Stepwise mutation of a nanobody against an alcohol dehydrogenase domain protein

The starting design was a 120-residue nanobody (VHH) directed at an alcohol dehydrogenase catalytic domain-containing protein from Lactobacillaceae. All structures and binding effects described here were computed, and none was measured.

Target sequence, possibly one domain of the protein: MKTIAINQYGSADEFTMVDMPTTEPQADEVQVAIHAFSLNPMDIAGRMGALSSPFTDLWAFPLVLGWDFAGVITKMGKAVTGFNIGDAVFGSAAPAHAANNGTYGEFITVNTKELAQLVVSGQVKLTVATLPFSVANVIKGHRSIESRHTTGKIVIHVTD

Starting nanobody: QVQLQESGGGLVQAGGSLRLSCAASGSTFTFNKMGWYRQAPGKQRELVAHSPTKREPYYADSVKGRFTISRDNAKNTVYLQMNSLKPEDTAVYYCNALRIVSWDDIDLYWGQGTQVTVSS

Folding the sequences together gives this model.
């Protein structure tokens, strides 16, 4: 899958496009096609190497950052109940996520306890200002948060 | 108000050594990370080294084995020992400090920079 990852800790200029393997869901997990993810101050702390255990326990380079996402379930583990393929969901990845299993990409695999069903029409997509999924926009978003010039959440739109 | 003050820059011959210092004033807390970045003319600012509070120091590949970062948390001060200096190390060196306030808030501080010039 396409991801926006870092190959080392550093400035926002470390972000680059990387093809990474997609994680297959375990028995109690789902795979979500990410439609959008938000940028958080913790993403900057992660990029700059300021985090420690448990956040970094499964990290390696190239590293995909991010925790908050919204999207659509595309695969389900055999033990999953209460969800269906095609459900619109939102959630936050576990604090200790694998290096290829952050939100700055096309897919994320999460435990169902990390999810909530999104009571959503397509109108949510129309009312939220977003930036397209690109290295330039992820860099811009990080720099905007770092400078404290941001007055709201920065959301990256991956796909419709 | 937190302020970072770098010192120890200057002119040195290739193969020489310098020690940079950065003291944080106006802080009553320990930073989650302190570190050093550098920027050469016409280049982007790059990480040189950083010292997180609870992890091993990290170094850029270009400085590994030559540079050593150390930290005195009681003084809120970070040091960069630079040995075997090369002309390619010529840059403005910036001190950096990061504090995690909460999940939704971080404090990020930069110094004014100190010039390091390595003559051949």
């Amino acid at each position: 899958m396409k991801t926006i990852a870092i190959n080392q800790y550093g400035s926002a200029d470390e972000f680059t496009m990387v093809d990474m393997p997609t994680t297959e869901p375990q028995a109690d997990e789902v795979q979500v096609a990410i439609h959008a993810f938000s940028l958080n101050p913790m993403d900057i702390a992660g990029r700059m190497g300021a985090l420690s255990s448990p956040f970094t326990d499964l990290w390696a380079f190239p590293l995909v950052l991010g925790w908050d996402f919204a999207g659509v379930i595309t695969k389900m583990g055999k033990a999953v109940t209460g969800f269906n393929i095609g459900d619109a969901v939102f959630g936050s990845a576990a604090p200790a996520h694998a290096a290829n299993n952050g939100t700055y990409g096309e897919f994320i695999t999460v435990n169902t306890k990390e999810l909530a069903q999104l009571v959503v029409s397509g109108q949510v997509k129309l009312t939220v200002a977003t930036l397209p999924f690109s290295v330039a926009n992820v860099i811009k978003g990080h720099r905007s948060i770092e400078s404290r010039h941001t007055t709201g959440k920065i959301v990256i739109h991956v796909t419709d | 108000q937190v302020q970072l003050q770098e010192s120890g820059g200057g002119l040195v011959q290739a193969g020489g050594s310098l020690r940079l210092s950065c003291a944080a004033s106006g802080s009553t807390f320990t930073f989650n990370k302190m570190g050093w970045y550098r920027q050469a003319p016409g280049k982007q600012r790059e990480l040189v080294a950083h010292s997180p509070t609870k992890r091993e120091p990290y170094y850029a590949d270009s400085v590994k084995g030559r540079f050593t970062i150390s930290r005195d948390n009681a003084k809120n001060t970070v040091y960069l020992q630079m040995n075997s200096l090369k002309p390619e190390d010529t840059a403005v060196y910036y001190c950096n400090a990061l504090r995690i306030v909460s999940w939704d808030d971080i404090d990020l501080y930069w110094g004014q920079g100190t010039q390091v010039t390595v003559s051949s």

Residues are numbered sequentially along each chain, not by an antibody scheme. The nanobody's CDR3 lay along a largely hydrophobic stretch of the target from Pro41 to Ala50, touching it through Leu98, Ile100, Trp103, Ile106 and Leu108. Beside these, Asp105 and Asp107 formed salt bridges with target Arg148. In CDR2, His50 and Arg55 hydrogen-bonded to the target backbone and Tyr58 rested on target Tyr9, while Lys33 of CDR1 met target Ala50. Framework residues Tyr37, Gln44 and Leu47 covered the target's Tyr9 to Asp13 segment.

Each step was made on the best design so far, the incumbent, and compared with it. Mutations always refer to the nanobody.

Step 1. I106M+D107T was predicted to destabilize the complex severely. In CDR3, Ile106 had sat against target Pro41 and Ile44, its backbone hydrogen-bonded to target Arg148, and Asp107 had paired with that arginine's charge. The variant could not be placed reliably, so its contacts were unknown. Threonine cannot form a salt bridge and methionine is longer and more flexible than isoleucine, so either mutation could have been responsible.

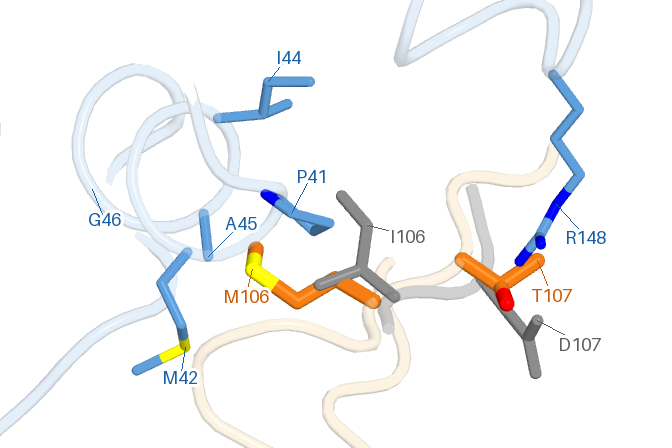
I106M+D107T laid onto the earlier design's pose near target Pro41, Ile44 and Arg148, with old side chains gray, new ones orange and target residues blue. Each close-up shows one of several predicted models, with close polar atoms joined by dashes; the text follows the consensus of the predictions, so the two can differ.

Step 2. D105I left predicted binding about the same, and the incumbent stayed. The salt bridge from CDR3 Asp105 to target Arg148 gave way to an isoleucine that only grazed target Pro41. This charge pair seemed dispensable, perhaps because Asp107 remained available to the arginine.

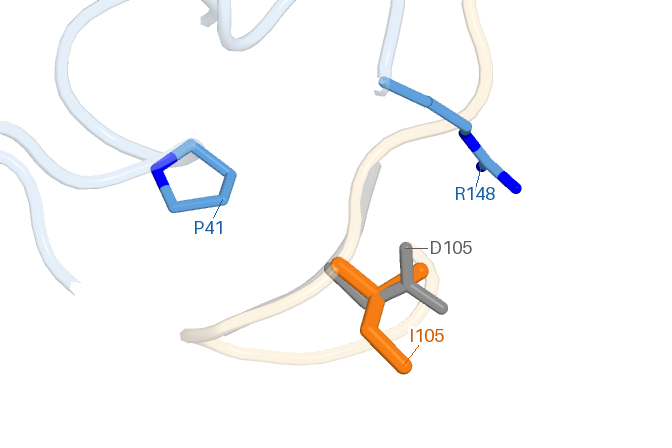
D105I with target Pro41 and Arg148.

Step 3. I100L+D104N made the nanobody far less likely to bind, by the model. Ile100 had rested on target Met42 and Ala45, while Asp104, also in CDR3, had only brushed target Asn40 and Pro41. No dependable pose emerged for the variant. Both mutations look conservative, but one moves a side-chain branch and the other removes a charge, and their effects could not be separated.

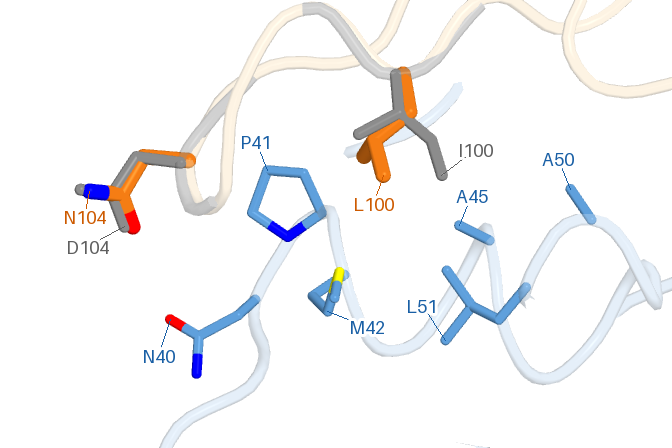
I100L+D104N with target Asn40, Pro41, Met42 and Ala45.

Step 4. D104P was predicted to impair binding heavily. The model could no longer settle on a pose, and the faint contacts of Asp104 with target Asn40 and Pro41 did not explain so large a loss. Proline restricts the backbone and lacks an amide hydrogen, so it may have distorted CDR3 right beside Trp103, which lay against target Met42, Phe55 and Trp67.

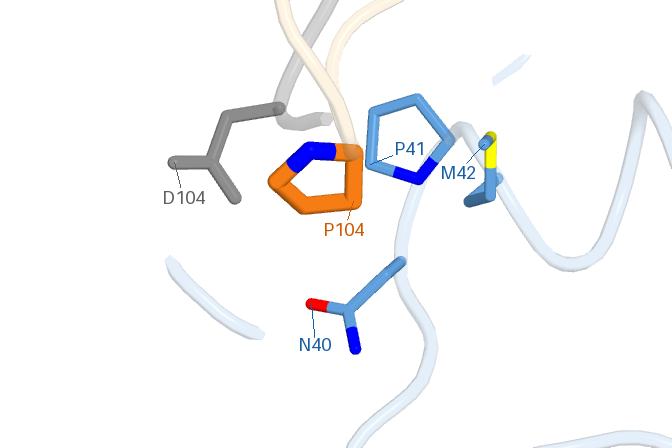
D104P with target Asn40, Pro41 and Met42.

Step 5. L98M+I100V had no appreciable effect on predicted binding and was not kept. Met98 retained the leucine's contacts with target Ala45, Met48 and Ala50 and also reached Ile44. The shorter Val100 stayed on target Met42 but lost Ala45. This part of CDR3 evidently tolerated some exchange of hydrophobic side chains, although a gain at one position could have masked a loss at the other.

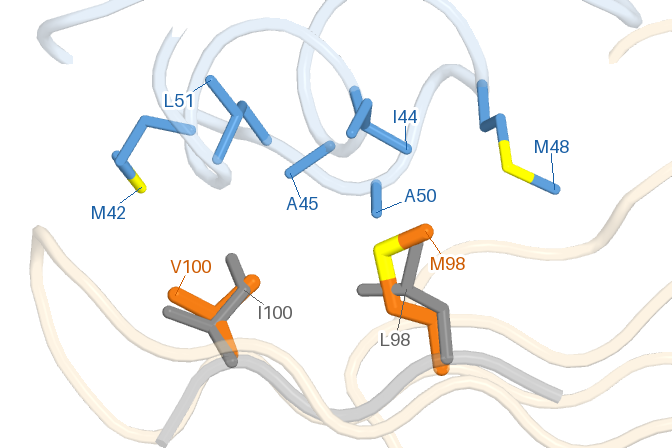
L98M+I100V with target Met42, Ile44, Ala45, Met48 and Ala50.

Step 6. With N32Q+D107S, the complex was predicted to be much less stable. Asn32 in CDR1 had made only glancing contact with target Ala50, whereas Asp107 had held a salt bridge to target Arg148. The variant's placement was too uncertain to interpret. As in step 1, a neutral residue at 107 accompanied a large loss, though again alongside another mutation.

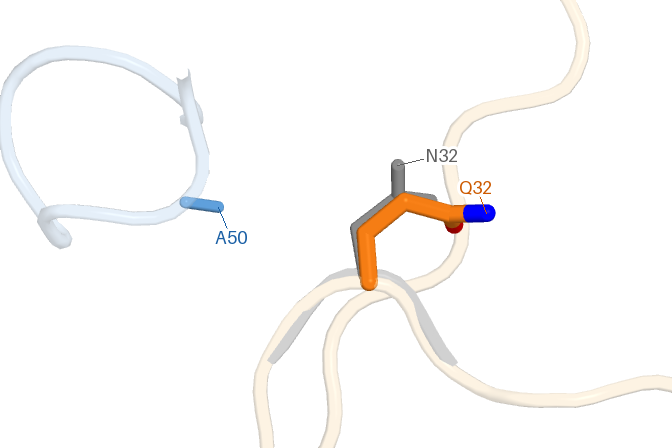
N32Q laid onto the earlier design's pose, next to target Ala50.

Step 7. D107F was predicted to destabilize the complex sharply. An aromatic ring replaced the carboxylate that had paired with target Arg148, and no credible pose remained. This mutation isolated position 107. Since small polar and large hydrophobic replacements had all come with heavy losses, the negative charge was the likeliest requirement. The two aspartates facing Arg148 were apparently not equivalent.

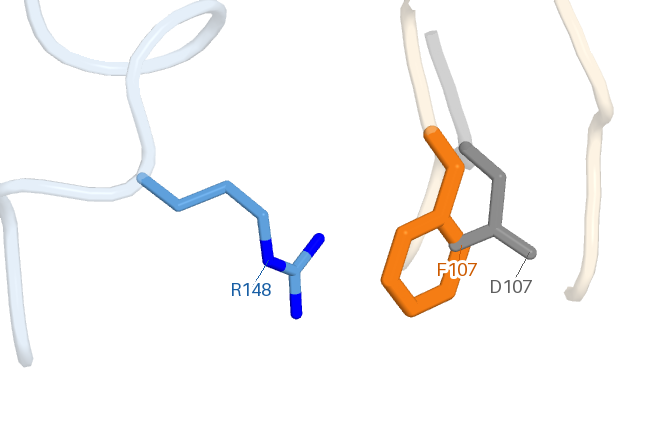
D107F with target Arg148.

Step 8. D105I+L108I was predicted to improve binding and became the incumbent. Ile105 again gave up the salt bridge to target Arg148 for a light touch on Pro41. At the end of CDR3, Leu108 had contacted target Met48 and Glu146, and Ile108 kept Met48. Because D105I alone had been neutral, the gain pointed to L108I, by itself or in combination. The contacts did not explain it, but a β-branched residue may have steadied the base of the loop.

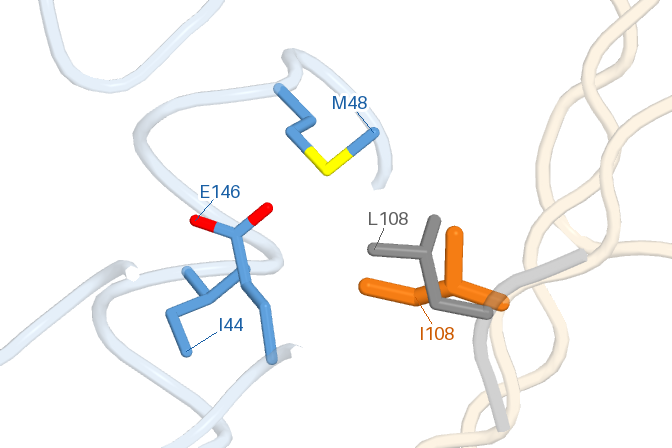
L108I with target Ile44, Met48 and Glu146.

Step 9. By the model, I100L+D104W was much less likely to bind. In the incumbent, Ile100 lay on target Ala45 and Asp104 skimmed target Pro41, but the variant had no trustworthy pose. Leucine at 100 had now appeared in two large losses, each time with a mutation at 104, so neither its shape nor the bulk of tryptophan could be singled out.

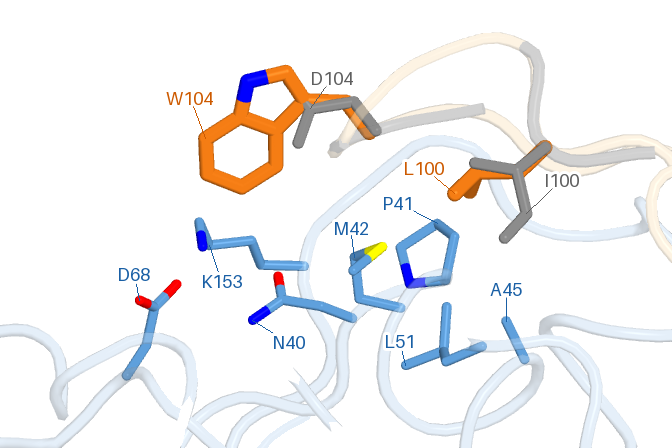
I100L+D104W with target Asn40, Pro41, Met42 and Ala45 among the nearby residues.

Step 10. S102R was predicted to impair binding. Ser102 in CDR3 had been marginally in contact with target Met42, and arginine found no consistent partner, although Ile108 picked up target Glu146. A long, charged side chain may have been a poor match for the edge of a hydrophobic patch, but the contacts offered little evidence.

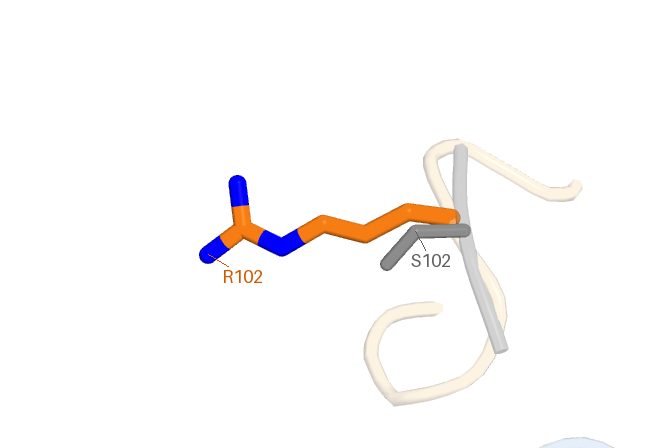
S102R, with no target residue close enough to be drawn.

Step 11. R55I brought a large predicted loss of stability. In the incumbent, Arg55 of CDR2 hydrogen-bonded to the backbone of target Gly49 and Leu51 and lay against Ser52. Isoleucine kept only the Ser52 contact, while Ile108 again reached target Glu146. Exposed carbonyls in a loop suit a long hydrogen-bond donor, and losing those bonds was the probable cause.

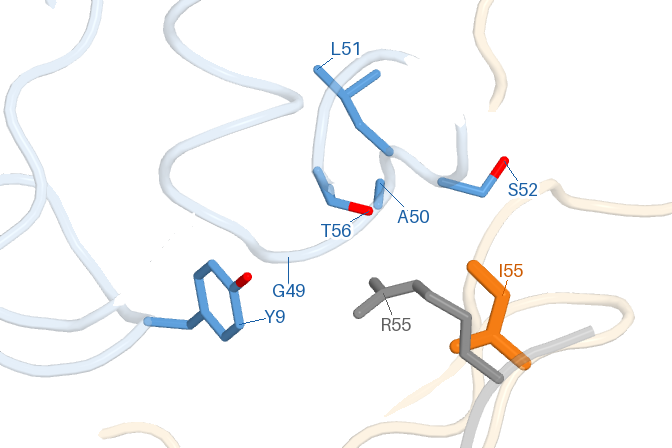
R55I with the target loop from Gly49 to Ser52, plus Tyr9 and Thr56.

Step 12. Y58T+S102G was predicted to impair binding greatly. Tyr58 in CDR2 had leaned on target Tyr9, and threonine made no lasting contact with the target. Gly102 grazed target Met42 just as serine had, and Ile108 gained Glu146. The lost Tyr9 contact was the visible cost, but glycine could also have loosened CDR3.

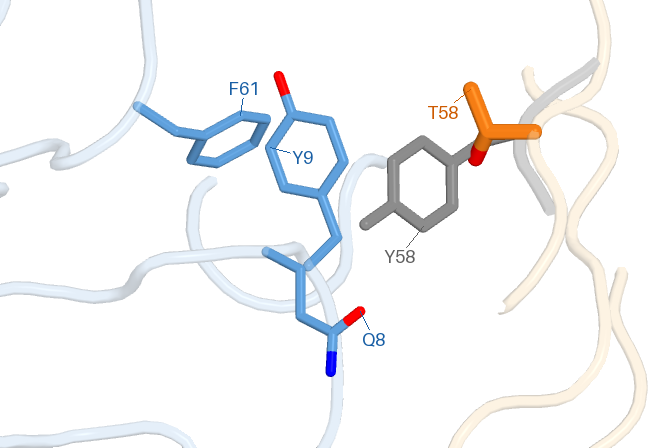
Y58T with target Gln8, Tyr9 and Phe61.

Step 13. N32F+I106F left the nanobody far less likely to bind, according to the model. Asn32 had been at the fringe of target Ala50, while Ile106 had fitted against target Pro41 and Ile44 with its backbone bonded to Arg148. The variant could not be positioned with confidence. A ring at 106 may have crowded the target helix, though the ring at 32 could also have contributed.

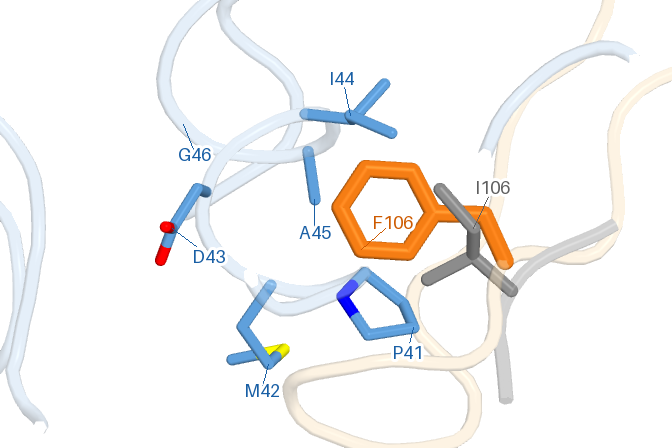
I106F laid onto the earlier design's pose, beside target Pro41 to Gly46.

Step 14. Y58N+D104G was predicted to destabilize the complex. Asn58 kept only a trace of the tyrosine's contact with target Tyr9. Gly104 brushed target Asn40 and Met42 as well as Pro41, and Ile108 gained Glu146. Either the weaker Tyr9 contact or a more flexible CDR3 might have accounted for the loss.

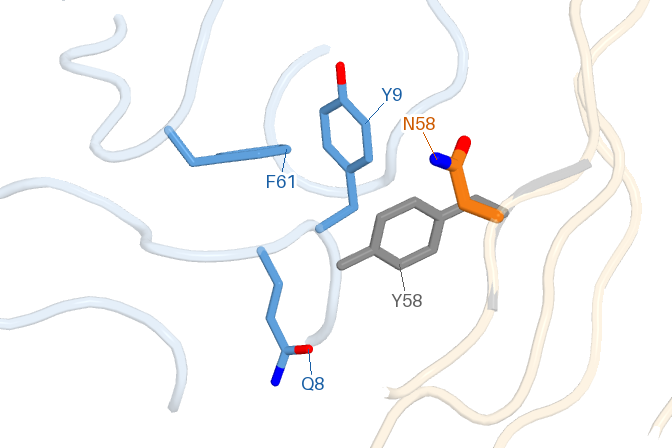
Y58N with target Gln8, Tyr9 and Phe61.

Step 15. K33V+Y58N was predicted to stabilize the complex, and both mutations were carried forward. Lys33 in CDR1 had hydrogen-bonded to the backbone of target Met48 and touched Ala50. Valine traded that bond for nonpolar contact with both residues, and this time Asn58 sat properly against target Tyr9.

The surrounding contacts shifted too. His50 gained target Gly10 and Met48, Leu47 exchanged target Tyr9 for Ser11, and Tyr37 and Gln44 lost target Gly10 and Asp13, respectively. Valine plausibly suited the nonpolar patch, but neither mutation was tested alone. The aromatic ring at 58 was at least not essential.

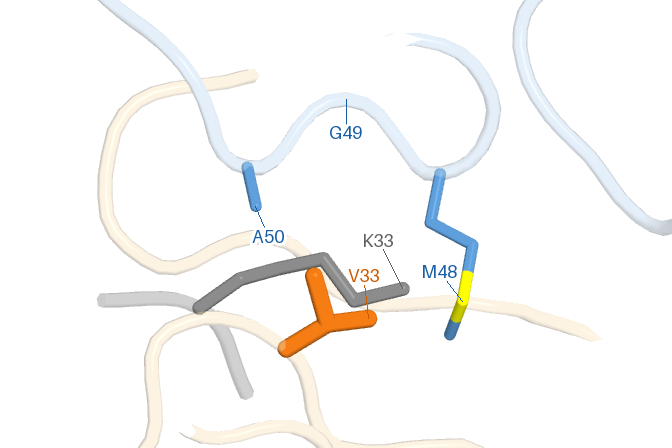
K33V with target Met48, Gly49 and Ala50.

Step 16. I106E was predicted to impair binding severely. Glutamate still touched target Pro41 but lost Ile44, and a new hydrogen bond from Arg55 to target Thr56 did not make up the difference. The mutation probably put a charge where the helix offered only nonpolar surface. Together with the methionine and phenylalanine variants, this suggested that 106 needed both the hydrophobicity and the compact shape of isoleucine.

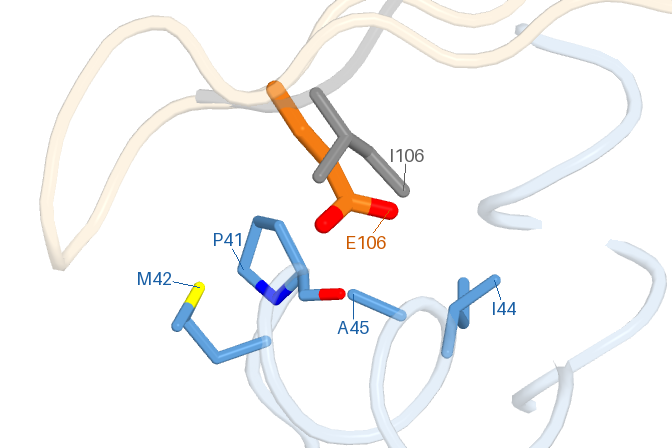
I106E with target Pro41, Met42, Ile44 and Ala45.

Step 17. N58S+I108L was predicted to leave the complex much less stable. Ser58 replaced the asparagine's packing against target Tyr9 with a hydrogen bond to its backbone. In this incumbent Ile108 touched target Glu146, and leucine added Met48. These apparent gains did not explain the loss. The result agreed with the preference for Ile108 suggested by step 8, but the shorter side chain at 58 could equally have mattered.

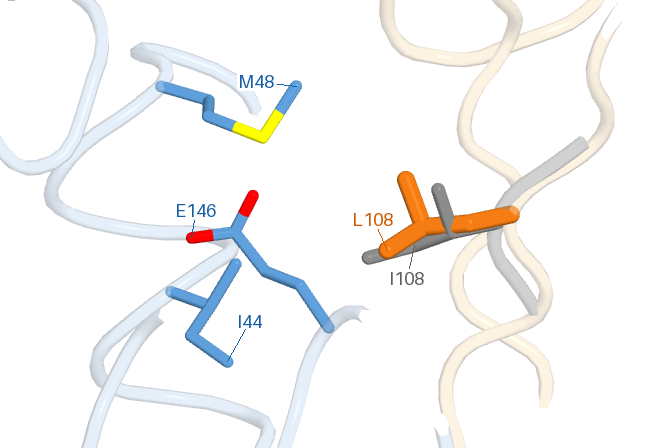
I108L with target Ile44, Met48 and Glu146.

Step 18. H50N made the nanobody more likely to bind, by the model, and became the incumbent. His50 in CDR2 had been resting against target Gly10 and Met48, and asparagine instead hydrogen-bonded to the Met48 backbone. In the framework, Tyr37 regained target Gly10, Gln44 regained Asp13, and the backbone of Arg45 bonded to target Ser11.

Meanwhile Val33 lost target Met48, Leu47 lost Ser11 and Pro52 lost Gly49. The smaller amide may have supplied the backbone bond given up with Lys33 while letting the framework settle closer.

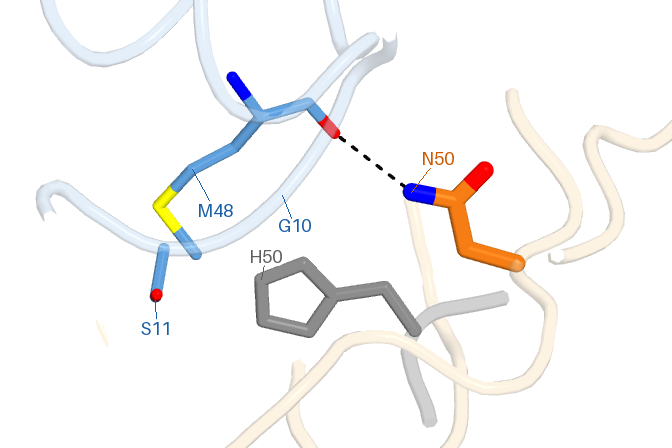
H50N with target Gly10, Ser11 and Met48.

The best design overall carried K33V+H50N+Y58N+D105I+L108I. It was predicted to bind far better than the starting design, and its interface was modelled with confidence.

Final nanobody: QVQLQESGGGLVQAGGSLRLSCAASGSTFTFNVMGWYRQAPGKQRELVANSPTKREPNYADSVKGRFTISRDNAKNTVYLQMNSLKPEDTAVYYCNALRIVSWDIIDIYWGQGTQVTVSS

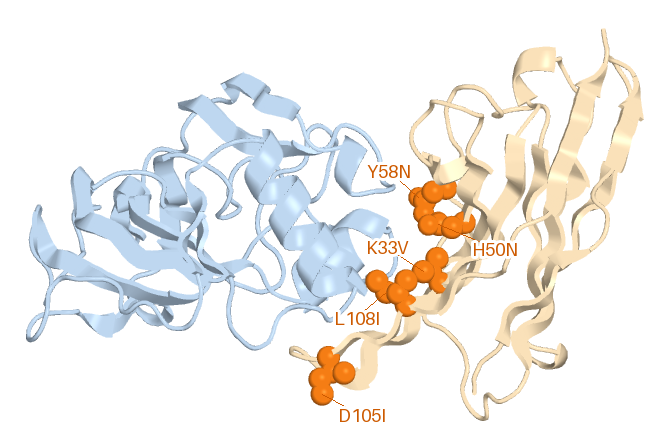
The whole final complex, with the target pale blue, the nanobody pale orange and the side chains that differ from the start as orange spheres.

For this target, the predictions favored a hydrophobic CDR3 along the Pro41 to Ala50 stretch. Compact isoleucines suited position 106, against target Pro41 and Ile44, and position 108, against Met48 and Glu146. Positions 98 and 100 covered the middle of the patch and accepted methionine and valine together. Trp103 lay against target Met42, Phe55 and Trp67, though it was never varied.

The favored polar contacts were specific: Asp107 paired with target Arg148, Arg55 donated a hydrogen bond to the backbone of target Leu51, and a small amide at 50 did the same for Met48. Position 105 needed no charge. Val33 on target Ala50 and Asn58 on target Tyr9 were favored as a pair, with the framework covering the target from Tyr9 to Asp13.

The predictions argued against removing the charge at 107 or the donor at 55, and against glutamate at 106, proline at 104 or arginine at 102. Methionine or phenylalanine at 106, leucine at 100, serine or threonine at 58 and other replacements at 32, 102 or 104 were also suspect, but were tested only alongside a second mutation.